# Designing a nanobody against a phage-related protein

The target is a bacterial phage-related protein.

Target sequence: MPRARRPLVWISRSKKVFDRFPDEVQVAMGRALVLVQEGAREIPSAKPLAQGILKGLGVVELIEDFDGDTYRTVYTAKIGSVVAILHAFKKKSTSGIATPQHEIRLIRDRYRAAVRLYSDKANRHRR

Starting nanobody, numbered sequentially along the chain: QVQLQESGGGLVQAGGSLRLSCAASGNPSEFYLMGWYRQAPGKEREFVAAISYDGSTFYADSVKGRFTISRDNAKNTVYLQMNSLKPEDTAVYYCASLSLSYWGQGTQVTVSS

A model of the two together, with the target as the first chain:
């Protein structure tokens, strides 16, 4: 097993959506996610997602444009010892850059689910 | 349960060739898009190549034209043919599912000048 690398965990339907992204998008995002697992300070195509109720949660989005569409994978490395993938989605490009509010709420809900799943696992080791 | 096992690493002179294998077992949905990564001492793990179940291939710029990724879907095995090897190709090579949930243990490739 690779030493000292944070495991990557897929919350809810995030993996199913990611798996349907074009292969080129999956490869590009995978390259970035490996750097996240390694704890690299600089992650290509990564942008903090601090919009509204996500402020202060350490949520980050990877953004990849491909064939006229924009693909996003949303993660956090702030929960326990994992990199949690909270959401994946395609957004058709327009002049606006903000993440739609329904995606923000979904990400927050999955963040809370990830805390229950992976903070509880850490606490379980202490029983 | 998914398992990945690399083989084929070793010591080779610059200009030489090696062929790595990655045998996969377990959940087939994890093997649609498989890749090779490598990590040299003191460096971050970097992408080398990937291949999809339908045969589409992807390469890092540093290996294009020298490395060829292929797969045998009947055996659930991915191969990396490495030609024209250079000392900078020296690293531990890892096979992984592109979801990055499953990794092999790595195989050492050492290229001497």
């Amino acid at each position: 097993m690779p030493r000292a690398r944070r495991p990557l965990v897929w919350i809810s339907r995030s993996k199913k959506v990611f798996d349907r992204f074009p292969d080129e998008v999956q490869v590009a995002m995978g390259r970035a996610l490996v750097l996240v697992q390694e704890g690299a300070r600089e992650i290509p195509s990564a942008k903090p997602l601090a919009q509204g109720i996500l402020k202060g949660l350490g949520v980050v989005e990877l953004i990849e444009d491909f064939d006229g569409d924009t693909y996003r994978t949303v993660y956090t490395a702030k929960i326990g010892s994992v990199v949690a993938i909270l959401h994946a989605f395609k957004k058709k490009s327009t002049s606006g850059i903000a993440t739609p509010q329904h995606e923000i709420r979904l990400i927050r809900d999955r963040y809370r689910a990830a805390v229950r799943l992976y903070s509880d696992k850490a606490n379980r080791h202490r029983r | 349960q998914v398992q990945l096992q690399e083989s084929g690493g070793g010591l080779v002179q610059a200009g030489g060739s090696l062929r790595l294998s990655c045998a996969a077992s377990g959940n087939p949905s994890e093997f649609y898009l498989m890749g090779w990564y490598r990590q040299a001492p003191g460096k971050e793990r970097e992408f080398v190549a990937a291949i999809s179940y339908d045969g589409s291939t992807f390469y890092a710029d540093s290996v294009k034209g020298r490395f060829t990724i292929s797969r045998d879907n009947a055996k659930n095995t991915v191969y990396l043919q490495m030609n024209s090897l250079k000392p900078e190709d020296t690293a531990v090579y890892y096979c992984a599912s592109l979801s990055l949930s499953y990794w092999g243990q790595g195989t050492q490739v050492t290229v001497s000048s």

All structures and effects on binding described here come from computed models of the complex, not from measurements.

## The CDR2 and CDR3 loops

The first mutant changes the binder's Asp54 to Arg in CDR2, and Ser99 to Leu and Ser101 to Gly in CDR3. Predicted affinity rises, making it the running best. Asp54 sits near the like-charged target Asp23, whereas Arg54 forms a salt bridge with it. Leu99 keeps the serine's backbone hydrogen bond and packing with target Trp10 and also reaches Lys15 and Phe18, while Gly101 gives up a hydrogen bond to Trp10.

The pose shifts: binder Ser52 and Ser56 gain hydrogen bonds to target Asp23, and binder Glu30 and Gln39 lose polar links to target Lys15 and Glu38. Better charge matching and wider packing plausibly contribute, but no mutation can be credited alone.

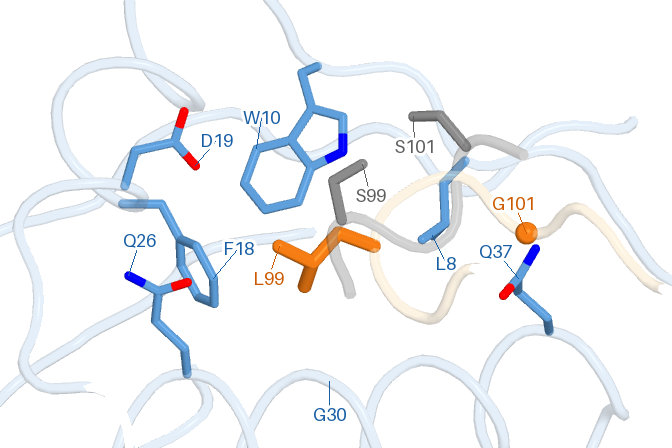
Ser99 to Leu and Ser101 to Gly, with old side chains gray, new ones orange, and target residues including Trp10, Phe18 and Gln37 blue. Here and below, any dashes link polar atoms that lie close in one sampled model; some don't hold up in repeat predictions, and the text doesn't count them.

Next come Ser56 to Leu in CDR2 and Leu98 to His in CDR3. The pair is expected to hurt and is dropped. Leu56 rests against target Asp23 but lacks the hydroxyl that bonds to it. In a shifted pose, His98 hydrogen-bonds to target Asp19, where Leu98 only grazes Leu8, Gly30 and Arg31. The new arrangement apparently does not repay what it disturbs.

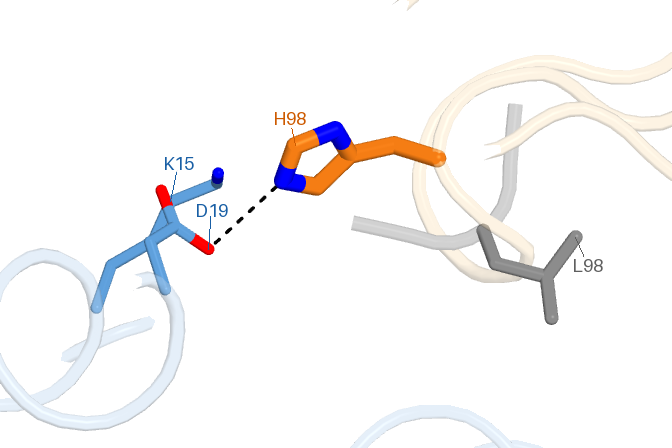
Leu98 to His near target Lys15 and Asp19, with the old binder laid onto the new pose.

## Facing the target's helices

Changing Tyr32 to Lys in CDR1 and Leu98 to Met in CDR3 is predicted to be helpful, and both mutations carry forward. Tyr32 hardly meets target Asp19, but the positively charged lysine forms a salt bridge with it. Met98 settles against target Arg31, perhaps because an unbranched, flexible chain follows the helix surface better than leucine does. Either change could account for the gain.

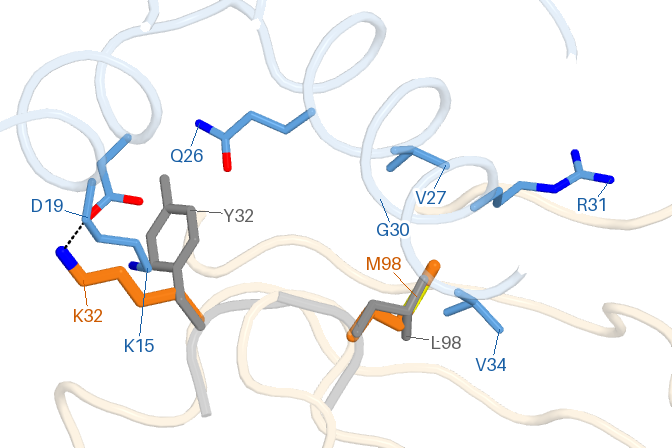
Leu98 to Met and Tyr32 to Lys, with target residues including Asp19, Gly30, Arg31 and Val34.

With Phe58 to Gly in CDR2 and Leu100 to Tyr in CDR3, the nanobody is more likely to bind, by the model, and becomes the running best. Gly58 surrenders the ring's packing against target Asp23, Glu24 and Val27. Tyr100, however, lies against target Trp10 and Lys15, which leucine only brushes. A flat ring suits both an indole and the carbon stretch of a lysine. Binder Met98 also gains contact with target Gly30 and Val34 and a backbone hydrogen bond to Gln37, suggesting a better seated CDR3.

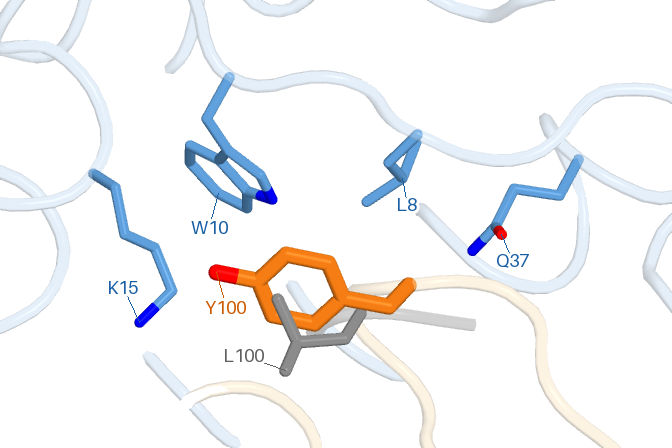
Leu100 to Tyr beside target Leu8, Trp10, Lys15 and Gln37.

## Around target Trp10

Phe31 to Gly in CDR1 is paired with Tyr100 to Ser. Predicted affinity falls sharply, and the running best stands. Binder position 31 has no steady target contact with either residue. Ser100 makes a backbone hydrogen bond to target Arg5 but loses the packing on Trp10 and Lys15, and binder Gly101 loses its bond to target Gln37. The missing tyrosine is the likelier cause, although glycine could also loosen CDR1.

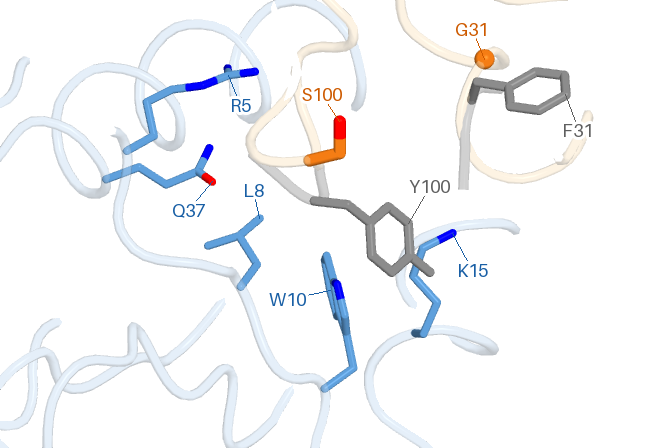
Tyr100 to Ser and Phe31 to Gly, with target Arg5, Leu8, Trp10, Lys15 and Gln37.

The combination of Tyr59 to Leu in CDR2 and Tyr100 to Phe is predicted to be harmless, but offers no gain and is not kept. Position 59 loses only a glancing contact with target Arg31. Phe100 preserves the packing on target Trp10 and Lys15 and adds a backbone hydrogen bond to Arg3, so the tyrosine's hydroxyl appears dispensable.

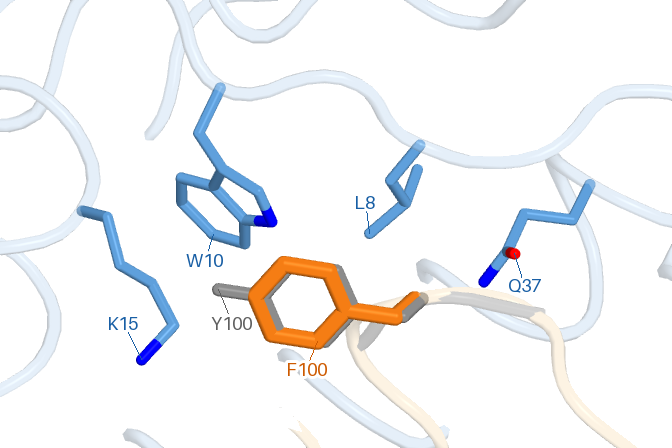
Tyr100 to Phe among target Leu8, Trp10, Lys15 and Gln37.

Mutating Leu99 to Ser and Tyr100 to Ala is expected to hurt badly, so neither is retained. Ser99 holds the backbone hydrogen bond to target Trp10 but loses the packing against Leu8, Trp10 and Phe18. Ala100 merely skims target Leu8, and the backbones of binder Met98 and Gly101 release target Gln37. Small side chains at both positions probably leave too little to cover this hydrophobic patch.

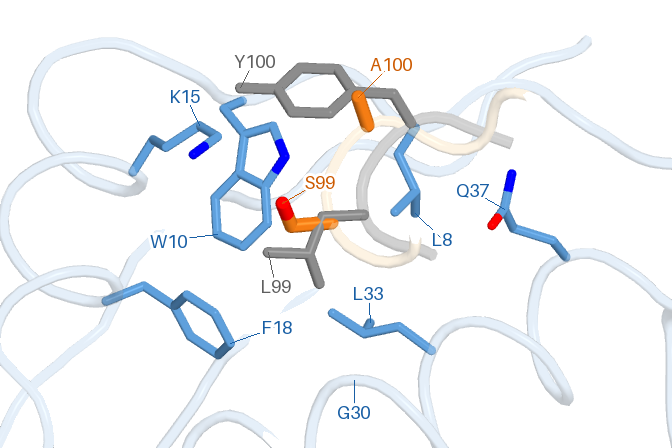
Leu99 to Ser and Tyr100 to Ala, with target residues including Leu8, Trp10, Lys15 and Phe18.

## Along the target helix from Asp23 to Gln37

In CDR2, Arg54 to Gly and Ser56 to Thr leave predicted affinity about level, and the running best is unchanged. The salt bridge and the serine's hydrogen bond to target Asp23 disappear, while Thr56 rests against target Asp23 and Glu24. These polar links may be worth little overall, as often happens where water competes for the same groups.

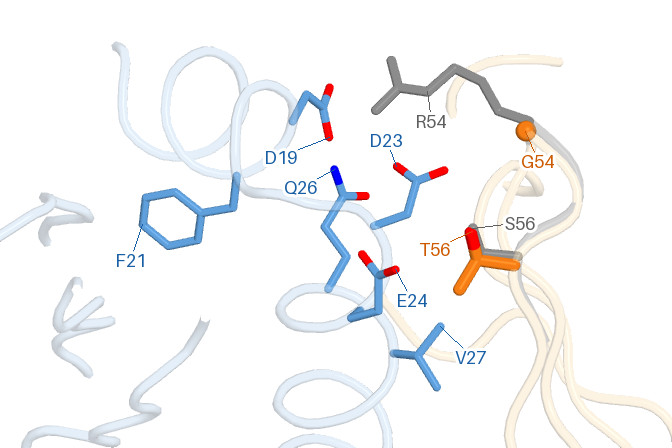
Ser56 to Thr and Arg54 to Gly, with target residues including Asp23 and Glu24.

A mutant carrying Ser52 to Phe in CDR2 and Met98 to Glu is far less likely to bind, by the model, and is set aside. In the running best, Ser52 hydrogen-bonds to target Asp23, and Met98 lies across target Gly30, Arg31 and Val34. The mutant cannot be placed reliably on the target, so there are no new contacts to explain the result. Crowding at 52 and a partly buried charge at 98 are only possibilities.

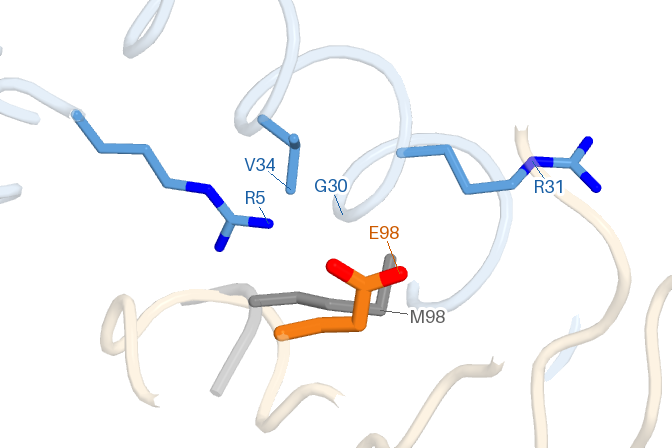
Met98 to Glu, drawn with target Arg5, Gly30, Arg31 and Val34.

Within CDR3, Met98 to Gln together with Gly101 to Gln is predicted to be very harmful and is discarded. Gln98 is close to methionine in size but polar, and makes only faint contact with the helix. Gln101 hydrogen-bonds to target Gln37 and the Arg6 backbone and touches Pro7, but lacks glycine's backbone pairing with target Ala4. Binder Leu99 loses its hydrogen bond to target Trp10 and binder Tyr100 its packing there, suggesting that the new bonds come at the expense of the loop's fit.

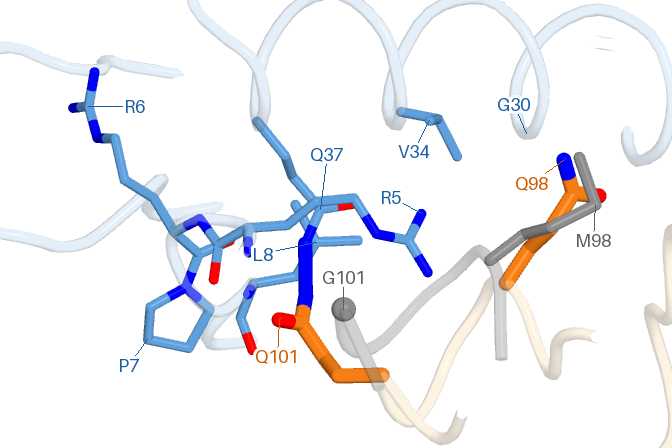
Met98 to Gln and Gly101 to Gln, with target residues including Arg6, Pro7, Val34 and Gln37.

The next mutant combines Ala50 to Met and Ser52 to Met in CDR2 with Met98 to Leu. Predicted affinity falls steeply, and none is kept. Met50 reaches target Arg31, where alanine only grazes Val27. Met52 trades the hydrogen bond to target Asp23 for packing along Asp23, Gln26 and Val27. The pose shifts, Leu98 has no stable contact, and binder Tyr100 leaves target Trp10. Added bulk in CDR2 may displace CDR3, though the loss of Met98 could matter as much.

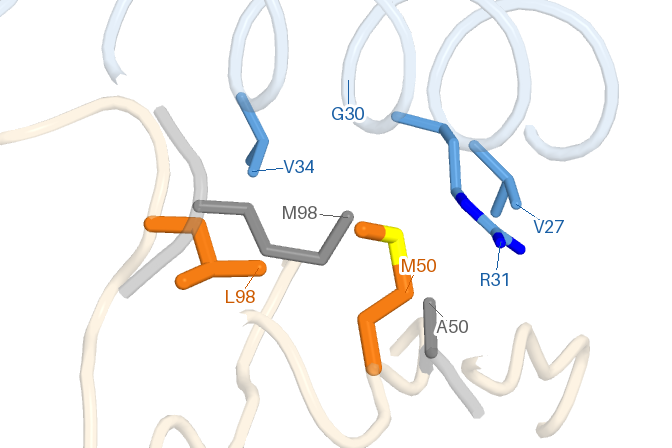
Met98 to Leu and Ala50 to Met beside target Val27, Gly30, Arg31 and Val34.

## The CDR1 loop

Ser29 to Tyr and Leu33 to Ala, both in the binder's CDR1, are together expected to hurt greatly and are not adopted. Tyr29 turns a faint contact with target Lys15 into packing and hydrogen-bonds to Asp19. Ala33 loses the leucine's hydrophobic contact with target Val27. That loss may outweigh the additions, but the contacts alone do not explain so large a drop.

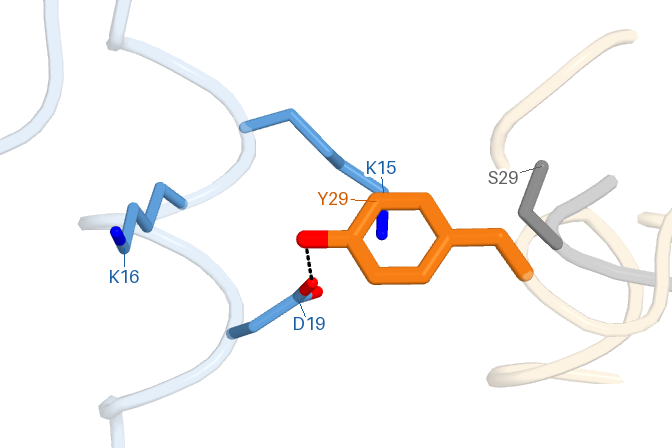
Ser29 to Tyr near target Lys15, Lys16 and Asp19.

## CDR3 at the target's N-terminal region, CDR2 at the acidic patch

With Leu99 to Phe and Tyr100 to Arg, binding is much less likely, by the model, and the running best stays. Phe99 contacts the target's Phe18, Gly30 and Leu33 but no longer holds Leu8 or Trp10. Arg100 leaves target Trp10 and Lys15 and only brushes Arg5. The CDR3 backbone bonds to target Gln37 vanish too. A positive charge may be poorly suited to this basic region, and the larger residue at 99 may reposition the loop.

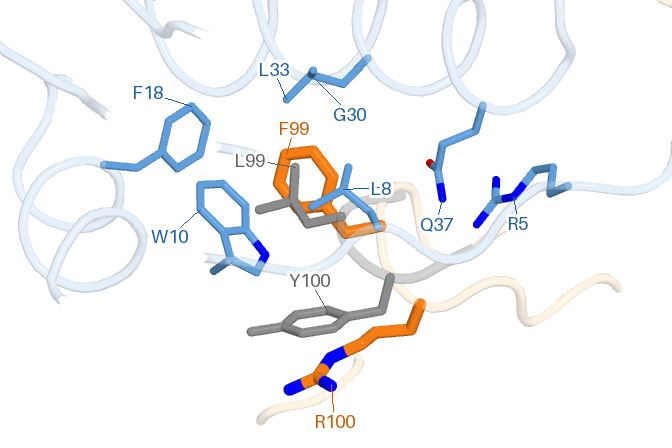
Leu99 to Phe and Tyr100 to Arg, with target residues including Arg5, Trp10, Phe18 and Leu33.

Pairing Ser56 to Asp with Gly101 to Met is predicted to be strongly harmful, and the mutant is dropped. Asp56 loses the hydrogen bond to target Asp23 and brings a negative charge near target Glu24. Met101 lies against target Arg5, Gln37 and Glu38 but forfeits glycine's backbone bonds to Ala4 and Gln37. As with Gln101, binder residues 99 and 100 lose contacts with target Trp10, which suggests that a long side chain at 101 unseats the loop. Charge repulsion may add to the cost.

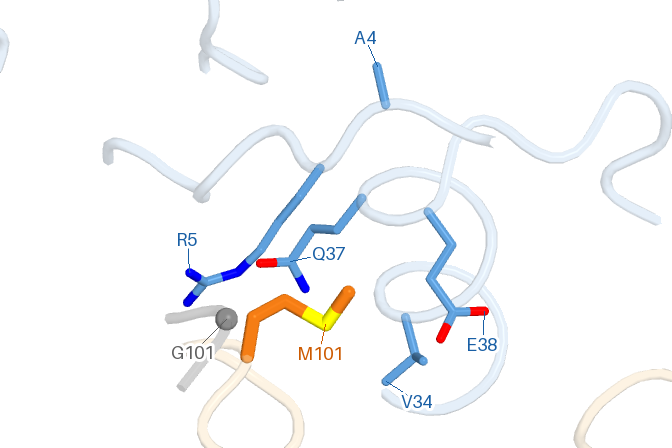
Gly101 to Met among target Ala4, Arg5, Val34, Gln37 and Glu38.

Another mutant makes the changes Ser52 to Thr, Ser56 to Thr and Leu99 to Ser. Predicted affinity hardly moves, so the running best is retained. The threonines preserve the hydrogen bonding to target Asp23. Ser99 loses target Leu8 and Phe18 but keeps its backbone bond and packing with Trp10. New contacts from binder Lys32 to target Asp19, and from binder Leu33 to target Phe18 and Gln26, may compensate. This tolerance points toward Ala100 as the larger problem in the earlier Leu99 to Ser mutant.

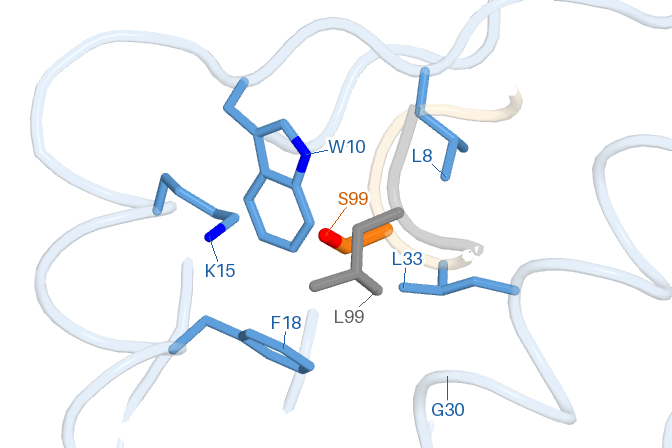
Leu99 to Ser, with target residues including Leu8, Trp10 and Phe18.

Taken together, Ser56 to Val, Gly58 to Thr and Tyr100 to His are expected neither to help nor to hurt, and are not carried forward. Val56 touches target Asp23 and Glu24 without a hydrogen bond, Thr58 sits more closely on target Val27, and binder Arg54 loses its salt bridge. His100 exchanges packing on target Trp10 and Lys15 for a backbone hydrogen bond to Arg3. That packing therefore seems replaceable here, although the contacts do not show clearly why.

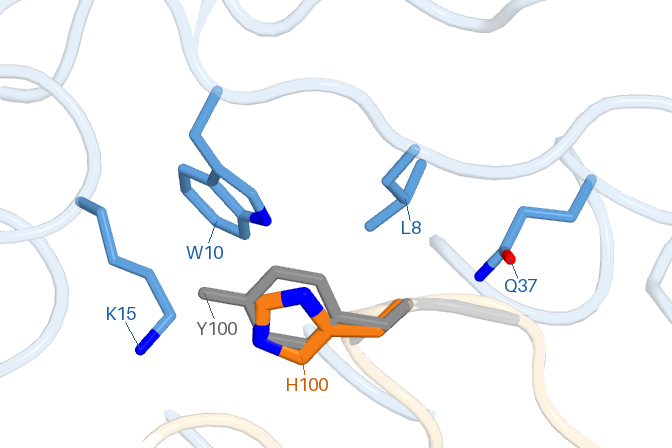
Tyr100 to His beside target Leu8, Trp10, Lys15 and Gln37.

## The whole interface

The best design overall is the fourth mutant, whose predicted affinity is far above that of the start and whose interface is modelled with confidence. It carries Tyr32 to Lys, Asp54 to Arg, Phe58 to Gly, Leu98 to Met, Ser99 to Leu, Leu100 to Tyr and Ser101 to Gly.

Final sequence: QVQLQESGGGLVQAGGSLRLSCAASGNPSEFKLMGWYRQAPGKEREFVAAISYRGSTGYADSVKGRFTISRDNAKNTVYLQMNSLKPEDTAVYYCASMLYGYWGQGTQVTVSS

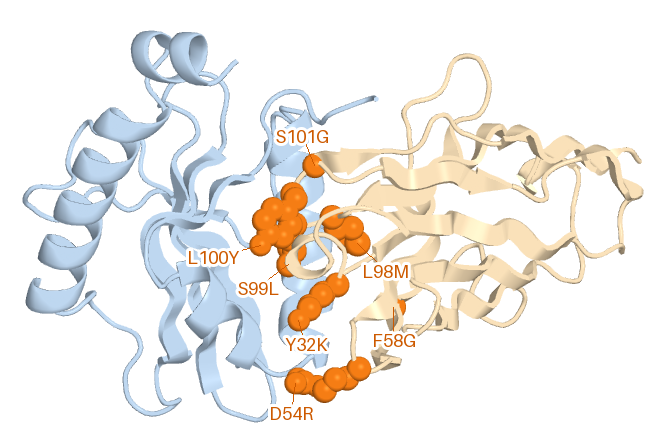
The final complex, with the target pale blue, the binder pale orange, and side chains that differ from the start as orange spheres.

CDR3 carries most of the modelled interface, supported by framework Tyr37, Phe47 and Trp103 on the target's helix and N-terminal region. Because mutations come in groups, each preference is an inference.

In CDR3, the predictions favor flexible, nonpolar Met98 against target Gly30, Arg31 and Val34, an aromatic ring at 100 (Tyr, Phe or His), and Gly101 for backbone bonding to target Ala4 and Gln37. Position 99 accepts Leu or, with Tyr100 present, Ser, each keeping the backbone bond to target Trp10.

Elsewhere they favor keeping binder Leu33 against target Val27 and a small hydroxyl residue at 52 facing target Asp23. Positive or neutral side chains suit the target's acidic residues, though the salt bridges from binder Lys32 and Arg54 appear optional, and the former is not a steady contact in the final model.

The predictions disfavor acidic residues at binder positions 54 and 56, bulk at 50 and 52, polar replacements at 98, small or positively charged residues at 100, and long side chains at 101.